Substitutions in a minibinder against a GNAT family N-acetyltransferase

The target is a GNAT family N-acetyltransferase. Its site spans helices, strands and loops, mixing aromatic and aliphatic side chains with charged ones.

Target sequence: MSQRGFEVRRTTEDDWAEVRALRLEMLTDTPLAYLETLEHAHRRSEAEWRAWAREGSSASSITVAAIADDGRWVGTMLSKVPVGSPGAFLYGVYVAPSHRGRAAGVTDALLDEIEAWAAGRGDTLSLEVHEHNARAIAAYRARGFTETGTTRPYPLDRTTRELEMRKHLTSPAR

Starting 77-residue binder: DIIVSALYYAISAGKSDEDHKKLIKEVKKEVKKMDKEDLRYVLRKVQRLLAESGSYEDSPDVKLLKSAIKIVKKQLK

The predicted pose of the binder on its target:
Amino acid sequence: MSQRGFEVRRTTEDDWAEVRALRLEMLTDTPLAYLETLEHAHRRSEAEWRAWAREGSSASSITVAAIADDGRWVGTMLSKVPVGSPGAFLYGVYVAPSHRGRAAGVTDALLDEIEAWAAGRGDTLSLEVHEHNARAIAAYRARGFTETGTTRPYPLDRTTRELEMRKHLTSPAR
Amino acid sequence: DIIVSALYYAISAGKSDEDHKKLIKEVKKEVKKMDKEDLRYVLRKVQRLLAESGSYEDSPDVKLLKSAIKIVKKQLK
């Protein structure tokens, strides 16, 4: 039982149905935030969903979910270290509307887990966010991310751009 | 040319193995024309596309994206 009304943990293969349900929700709610369409996600097989959920607990990537006390999945984030990058990147960020904001604590709890994972893999955590996503940009700033000054065309609508943001991570005690 | 857009459309449309092979040949040609900053951008974006759209190793989409990543990485060497 969680004192804050939810717990955060890494996904496992047996979570595949919940991973799928939340992914479809996020692609419906905020389709511009991701490089996947709802239609593509509907084509994924169970084997593909199982593989994705399983990778959340792998050595090479992390996926975390915020799970309310009633079992509802209310948020997720994922991170990997891209080849050629000195640090990790944050992807797949979603928090259900009912749990947005600092008072709910879901964004902070998910980022705490991702940042802890990323700190063992480099000095920075980076992300790309659509220039029009003011809510996400403000949330990242509040967590210590700053814009790097780099922007690139958004691949699915090249009349708009994505911003790169980066946080310098506190070294682990080791 | 926008390698990332071409890869995205190929996986979204469910293109054939023959179309994937043709696209990989085009990727090989295009990376030779690119400077390091553009190559780093493409490398990062294709990896984001993989992270957000594919995890099943036997999937043709994952194989296509991983092939593209290897090509760009080799060019950056």
């Amino acid at each position: 039982m969680s004192q804050r009304g939810f717990e955060v943990r890494r996904t496992t293969e047996d979570d595949w149905a919940e991973v799928r349900a939340l992914r479809l929700e996020m692609l419906t709610d905020t389709p511009l935030a991701y490089l996947e369409t709802l239609e593509h996600a509907h084509r994924r097989s169970e084997a593909e969903w199982r593989a994705w959920a399983r990778e959340g607990s792998s050595a090479s990537s992390i996926t975390v979910a915020a799970i309310a006390d009633d079992g509802r999945w209310v948020g997720t984030m994922l991170s990997k270290v891209p080849v050629g990058s000195p640090g990790a990147f944050l992807y797949g960020v979603y928090v259900a509307p009912s749990h947005r904001g600092r008072a709910a604590g879901v964004t902070d709890a998910l980022l705490d887990e991702i940042e802890a994972w990323a700190a063992g893999r480099g000095d920075t955590l980076s992300l790309e966010v659509h220039e029009h996503n003011a809510r996400a940009i403000a949330a990242y700033r509040a967590r210590g991310f700053t814009e790097t000054g780099t922007t690139r065309p958004y691949p699915l609508d090249r009349t708009t751009r994505e911003l790169e943001m980066r946080k310098h991570l506190t070294s682990p005690a080791r | 040319d926008i390698i990332v857009s071409a890869l995205y459309y190929a996986i979204s449309a469910g293109k054939s193995d023959e179309d994937h092979k043709k696209l990989i040949k085009e990727v090989k040609k295009e990376v030779k024309k690119m400077d390091k900053e553009d190559l780093r951008y493409v490398l990062r974006k294709v990896q984001r596309l993989l992270a957000e759209s594919g995890s099943y190793e036997d999937s043709p989409d994952v194989k296509l994206l991983k092939s593209a990543i290897k090509i760009v990485k080799k060019q950056l060497k």

The binder's third helix supplies most of the starting interface, meeting target L35, F89 and Y91 and the acidic E128 and E162. All structures and binding effects described here are computed, not measured. Each mutant is made from the running best, initially the starting binder. Substituted residues are always the binder's, and the residues they contact are the target's.

1. The binder is altered by G14R, Y41F, K45R and R48M. G14 grazes target R43, Y41 rests on R152, and K45 and R48 form salt bridges with E128 and E162. Its predicted grip is greatly loosened. No reliable pose emerges, though removing R48's charge beside these acids is a plausible cause.

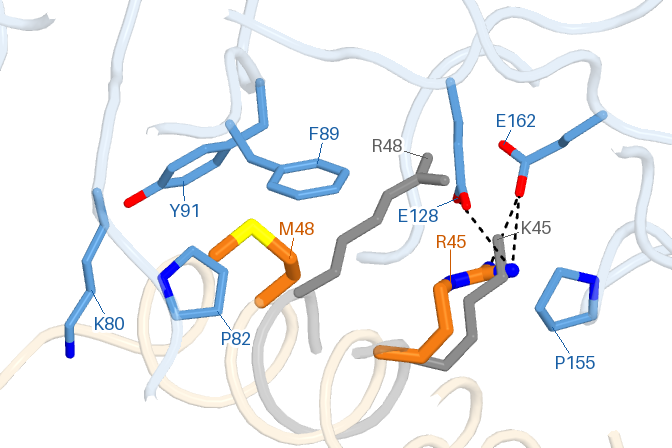
K45R and R48M near target Y91, E128 and E162, with old side chains gray, new ones orange and target residues blue. Dashes in these pictures mark polar contacts in a single prediction; only those that persist from model to model count as bonds in the text.

2. L43R, Q47Y and R48Y replace two neighbours of target V83 and the arginine that bonds to A33's backbone. If they are applied, predicted binding falls sharply. R43 of the binder takes over Q47's hydrogen bond to V83. Y48 still lies against L35 and Y91 but lacks arginine's polar contacts, suggesting that packing alone is insufficient.

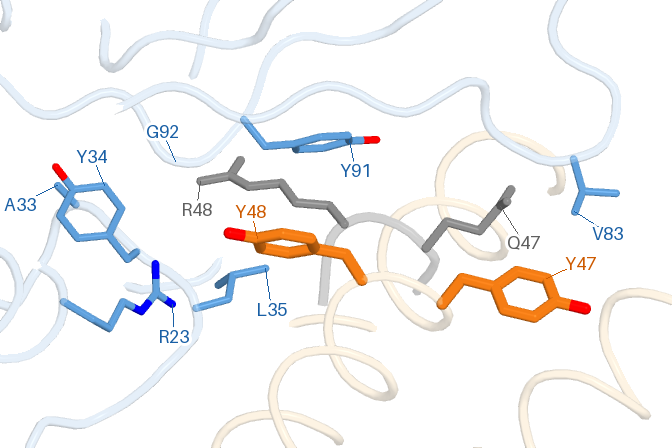
R48Y and Q47Y near target A33, L35, V83 and Y91.

3. V4A, R44K, E52L and K73R change residues touching target P155, F89, Y34 and V83, respectively. Carrying them, the binder is severely impaired in modelled binding. Its placement is uncertain, but leucine cannot reproduce E52's side-chain hydrogen bond to the L35 backbone, which may contribute.

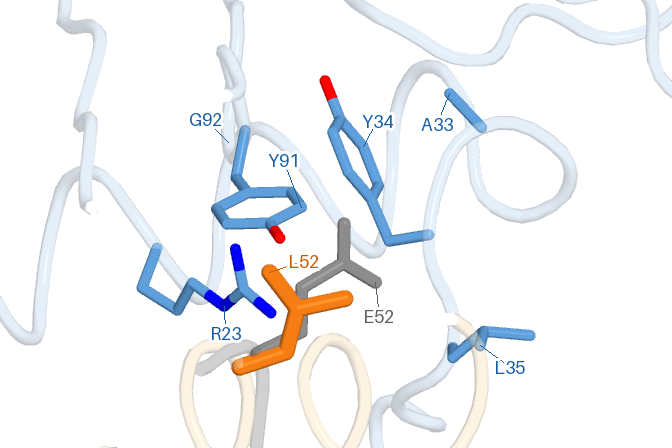
E52L laid onto the earlier design's pose, near target R23, Y34 and L35.

4. The binder is altered by L43Y, R44Q, E52Y and Y56F, at positions adjoining target V83, E128, Y34 and E48, respectively. Its computed grip is much weaker. Without a dependable pose, the removal of charged side chains from helix 3 is only a possible explanation.

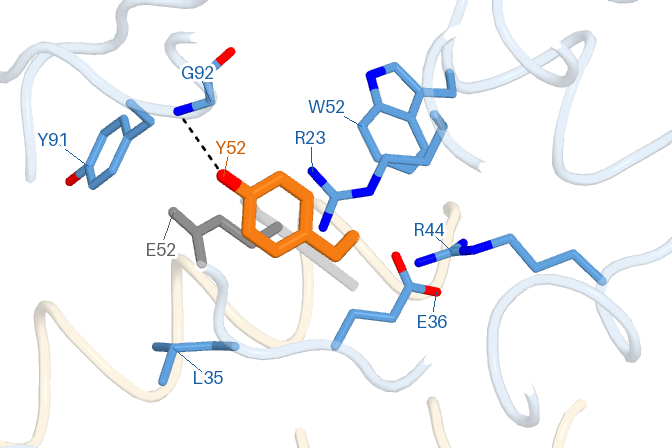
E52Y near target R23, L35, W52 and Y91.

5. E37A and Y41W change neighbours of target R152, while A51D replaces a methyl group lying against K80 and Y91. With these applied, predicted binding drops steeply. W41 bonds to E128, and D51 pairs with K80 but loses the Y91 contact. Placing a charge beside that ring may cost more than the salt bridge returns.

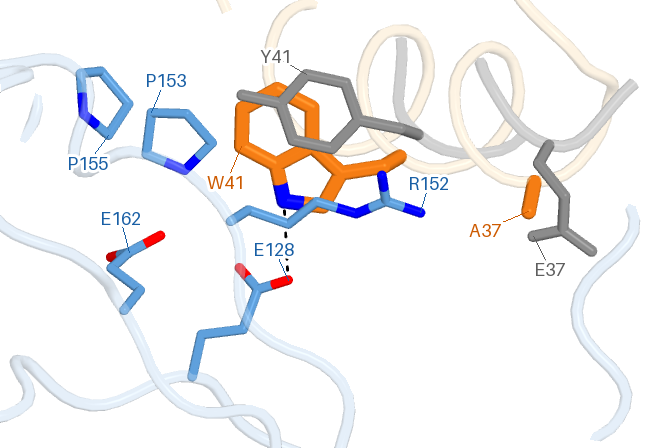
Y41W and E37A near target E128, R152 and P153.

6. R44M, E52N and S55A affect residues resting on target F89, Y34 and W52, respectively. Carrying them, the binder is expected to bind far less well. M44 keeps the F89 contact without arginine's salt bridges, N52 loses the bond to L35's backbone, and A55 makes no lasting contact. Any of these losses could contribute.

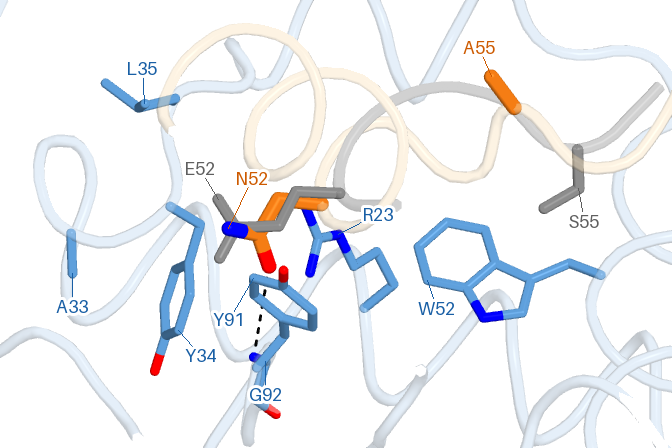
E52N and S55A near target R23, Y34, L35 and W52.

7. The binder is altered by A6G, Y8F and Y56D. A6 has no steady partner, Y8 touches target L35 and L156, and Y56 lies on the helix bearing E48. Its predicted grip is tightened, and this mutant becomes the running best. F8 additionally reaches E36 and T37, and binder E52 gains a salt bridge with R23. These gains may outweigh placing D56 near the like-charged E48, although no substitution is tested alone.

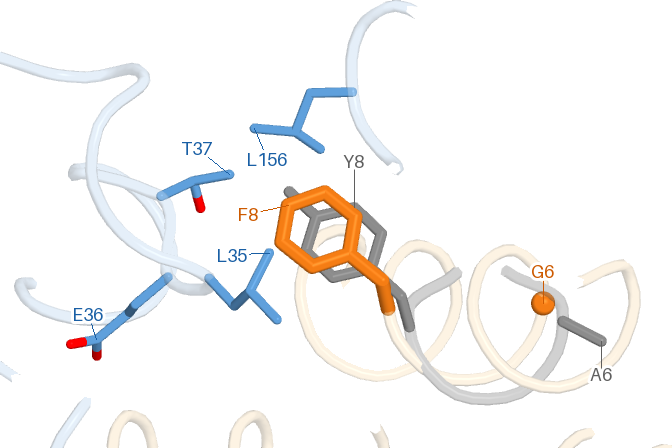
Y8F and A6G near target L35, E36, T37 and L156.

8. G14R and E37R change residues grazing target R43 and R152, while R44K and R48H replace arginines paired with E128. If they are applied, computed binding goes far down. K44 preserves its salt bridges, but H48 does not, and R14 sits beside target R43. Lost attraction and added repulsion probably combine.

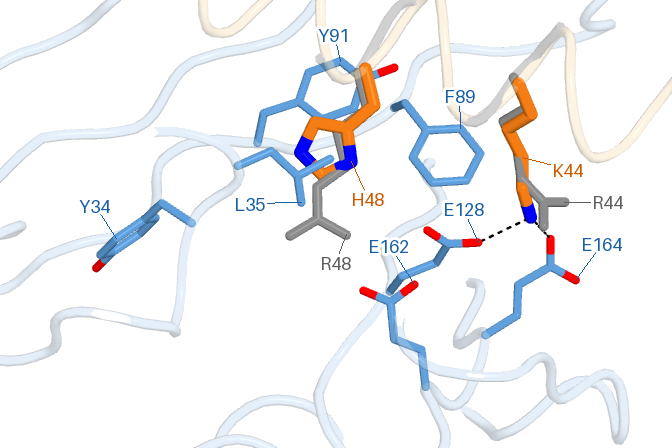
R48H and R44K near target Y91, E128, E162 and E164.

9. D38T, R48V and D56L remove charges beside target R152, E162 and E48, respectively. Carrying them, the binder is impaired in predicted binding. T38 hydrogen-bonds to R152, L56 touches E48, and V48 meets L35, F89 and Y91. This packing apparently cannot replace the salt bridges of D38 and R48.

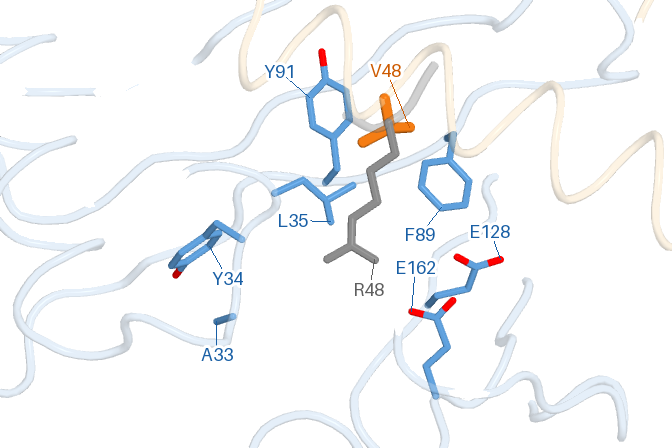
R48V near target L35, F89, Y91, E128 and E162.

10. The binder is altered by I11N, A51F, S53I and G54W. I11 touches target H40, binder A51 meets K80 and Y91, and S53 and G54 adjoin target R44. Its modelled grip is loosened. F51 reaches P82, I53 meets E36 and H40, and W54 lies on W52 and E55. However, N11 leaves H40 and binder S55 loses its bonds to the target backbone, so the added bulk may disturb the binder's loop.

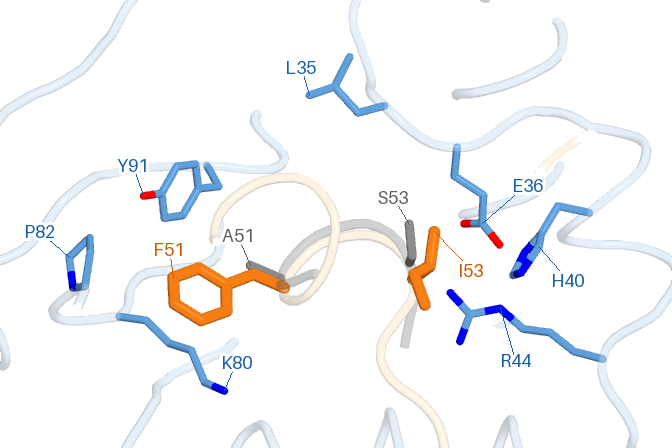
A51F and S53I near target E36, H40, K80, P82 and Y91.

11. Q47E, E52D and D61K replace residues hydrogen-bonded to target V83, L35 and H40, respectively. With these applied, predicted binding falls greatly. The pose shifts and those bonds disappear. D52 keeps the R23 salt bridge but approaches E36, while K61 approaches R43, suggesting that like charges add to the penalty.

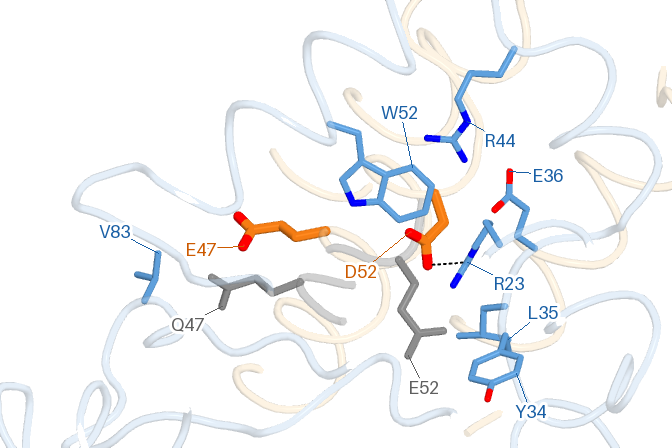
E52D and Q47E near target R23, L35, E36 and V83.

12. F8H, L43W and K45L change the ring against target L35 and L156, a leucine grazing V83, and a lysine paired with E128 and E162. Carrying them, the binder is expected to bind less well. H8 bonds to L35's backbone but packs less broadly, W43 meets V83 and G84, and L45 retains only P155. Reduced packing at position 8 and lost salt bridges are both plausible causes.

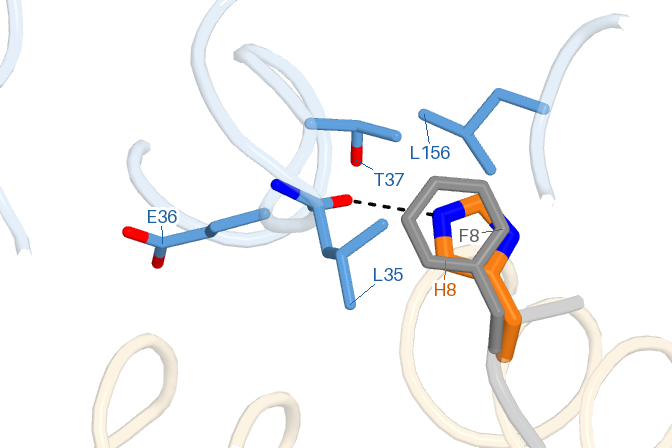
F8H near target L35, E36, T37 and L156.

13. The binder is altered by F8W, A13E and K45A, at positions beside target L35, R43 and E128, respectively. Its predicted grip is weakened. W8 bonds to L35's backbone, E13 approaches the acidic E39, and A45 loses steady contact. Removing the lysine's charge may again be costly.

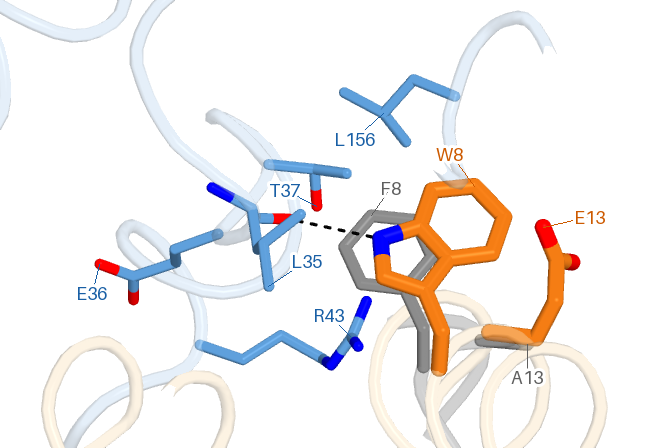
F8W and A13E near target L35, T37, R43 and L156.

14. F8M, Y41F and R44W replace residues lying against target L156, R152 and F89, respectively. If they are applied, modelled binding declines sharply. No trustworthy pose results, so contacts cannot explain the decline.

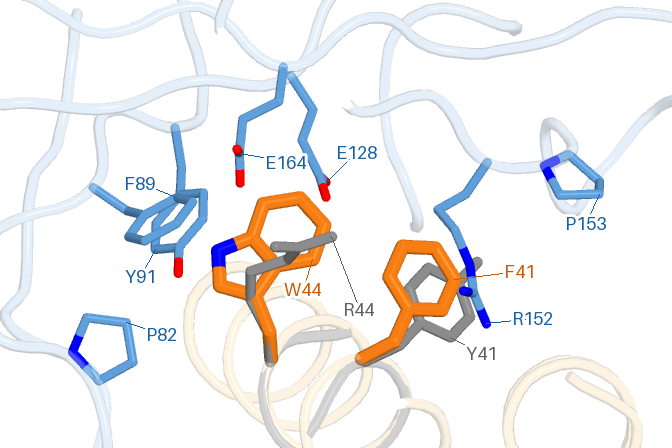
R44W and Y41F laid onto the earlier design's pose, near target F89, E128 and R152.

15. R44M, L49I, S53V and S55A change residues contacting target F89, L35, R44 and E55, respectively. Carrying them, the binder is improved in predicted binding and becomes the running best. M44 rests on P82 and F89, I49 keeps L35, V53 adds E36 and H40, and A55 fits against target A51, W52 and E55. Binder Y41 also gains hydrogen bonds to P153's backbone and R158. Together, these contacts seem to offset the lost salt bridges at position 44.

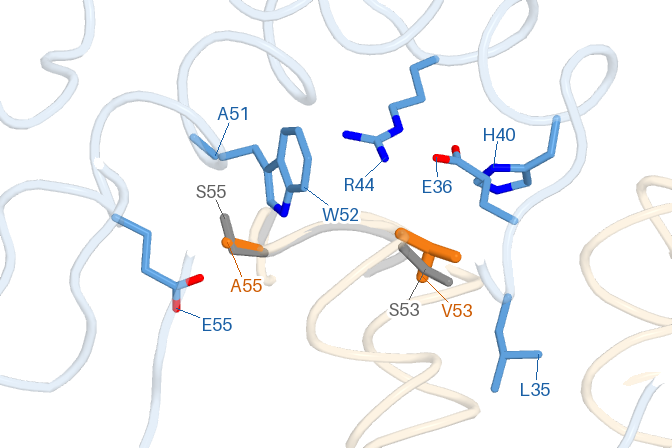
S55A and S53V near target E36, H40, A51, W52 and E55.

The overall best is mutant 15, which combines A6G, Y8F, R44M, L49I, S53V, S55A and Y56D and is predicted to bind far better than the starting binder.

Final sequence: DIIVSGLFYAISAGKSDEDHKKLIKEVKKEVKKMDKEDLRYVLMKVQRILAEVGADEDSPDVKLLKSAIKIVKKQLK

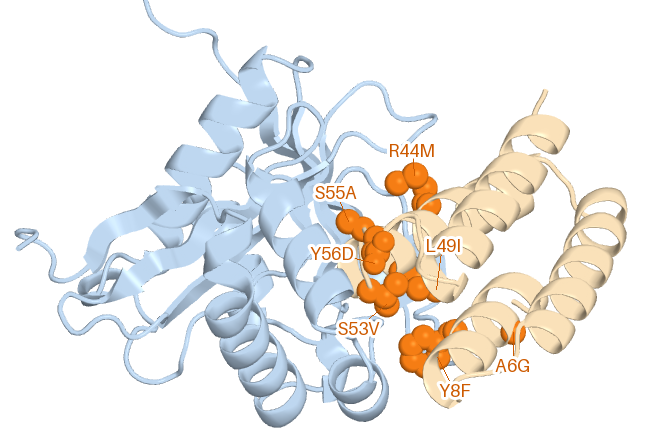
The whole final complex, with the target pale blue, the binder pale orange and side chains that differ from the start as orange spheres.

The predictions favor a third helix that keeps binder K45 and R48 facing target E128 and E162, and binder E52 reaching R23 and the L35 backbone. Every mutant replacing one of these fares worse, though always alongside other substitutions. Glutamate's length and charge appear useful at position 52: R44M and S55A occur in both mutants 6 and 15, which points to E52N as the liability in the former, although the backgrounds differ. The predictions also favor keeping binder Y41 against R152, Q47 bonded to V83, and a small alanine at 51 against Y91.

Around these positions, the favored side chains are nonpolar: binder F8 and I49 on target L35, I11 and V53 on H40, M44 on P82 and F89, and A55 on W52. The modelled results argue against trading the charges at 45, 48 and 52 for packing, or crowding positions 51 to 54 with large rings. They also suggest avoiding new positive charge beside target R43 and new negative charge beside target E39.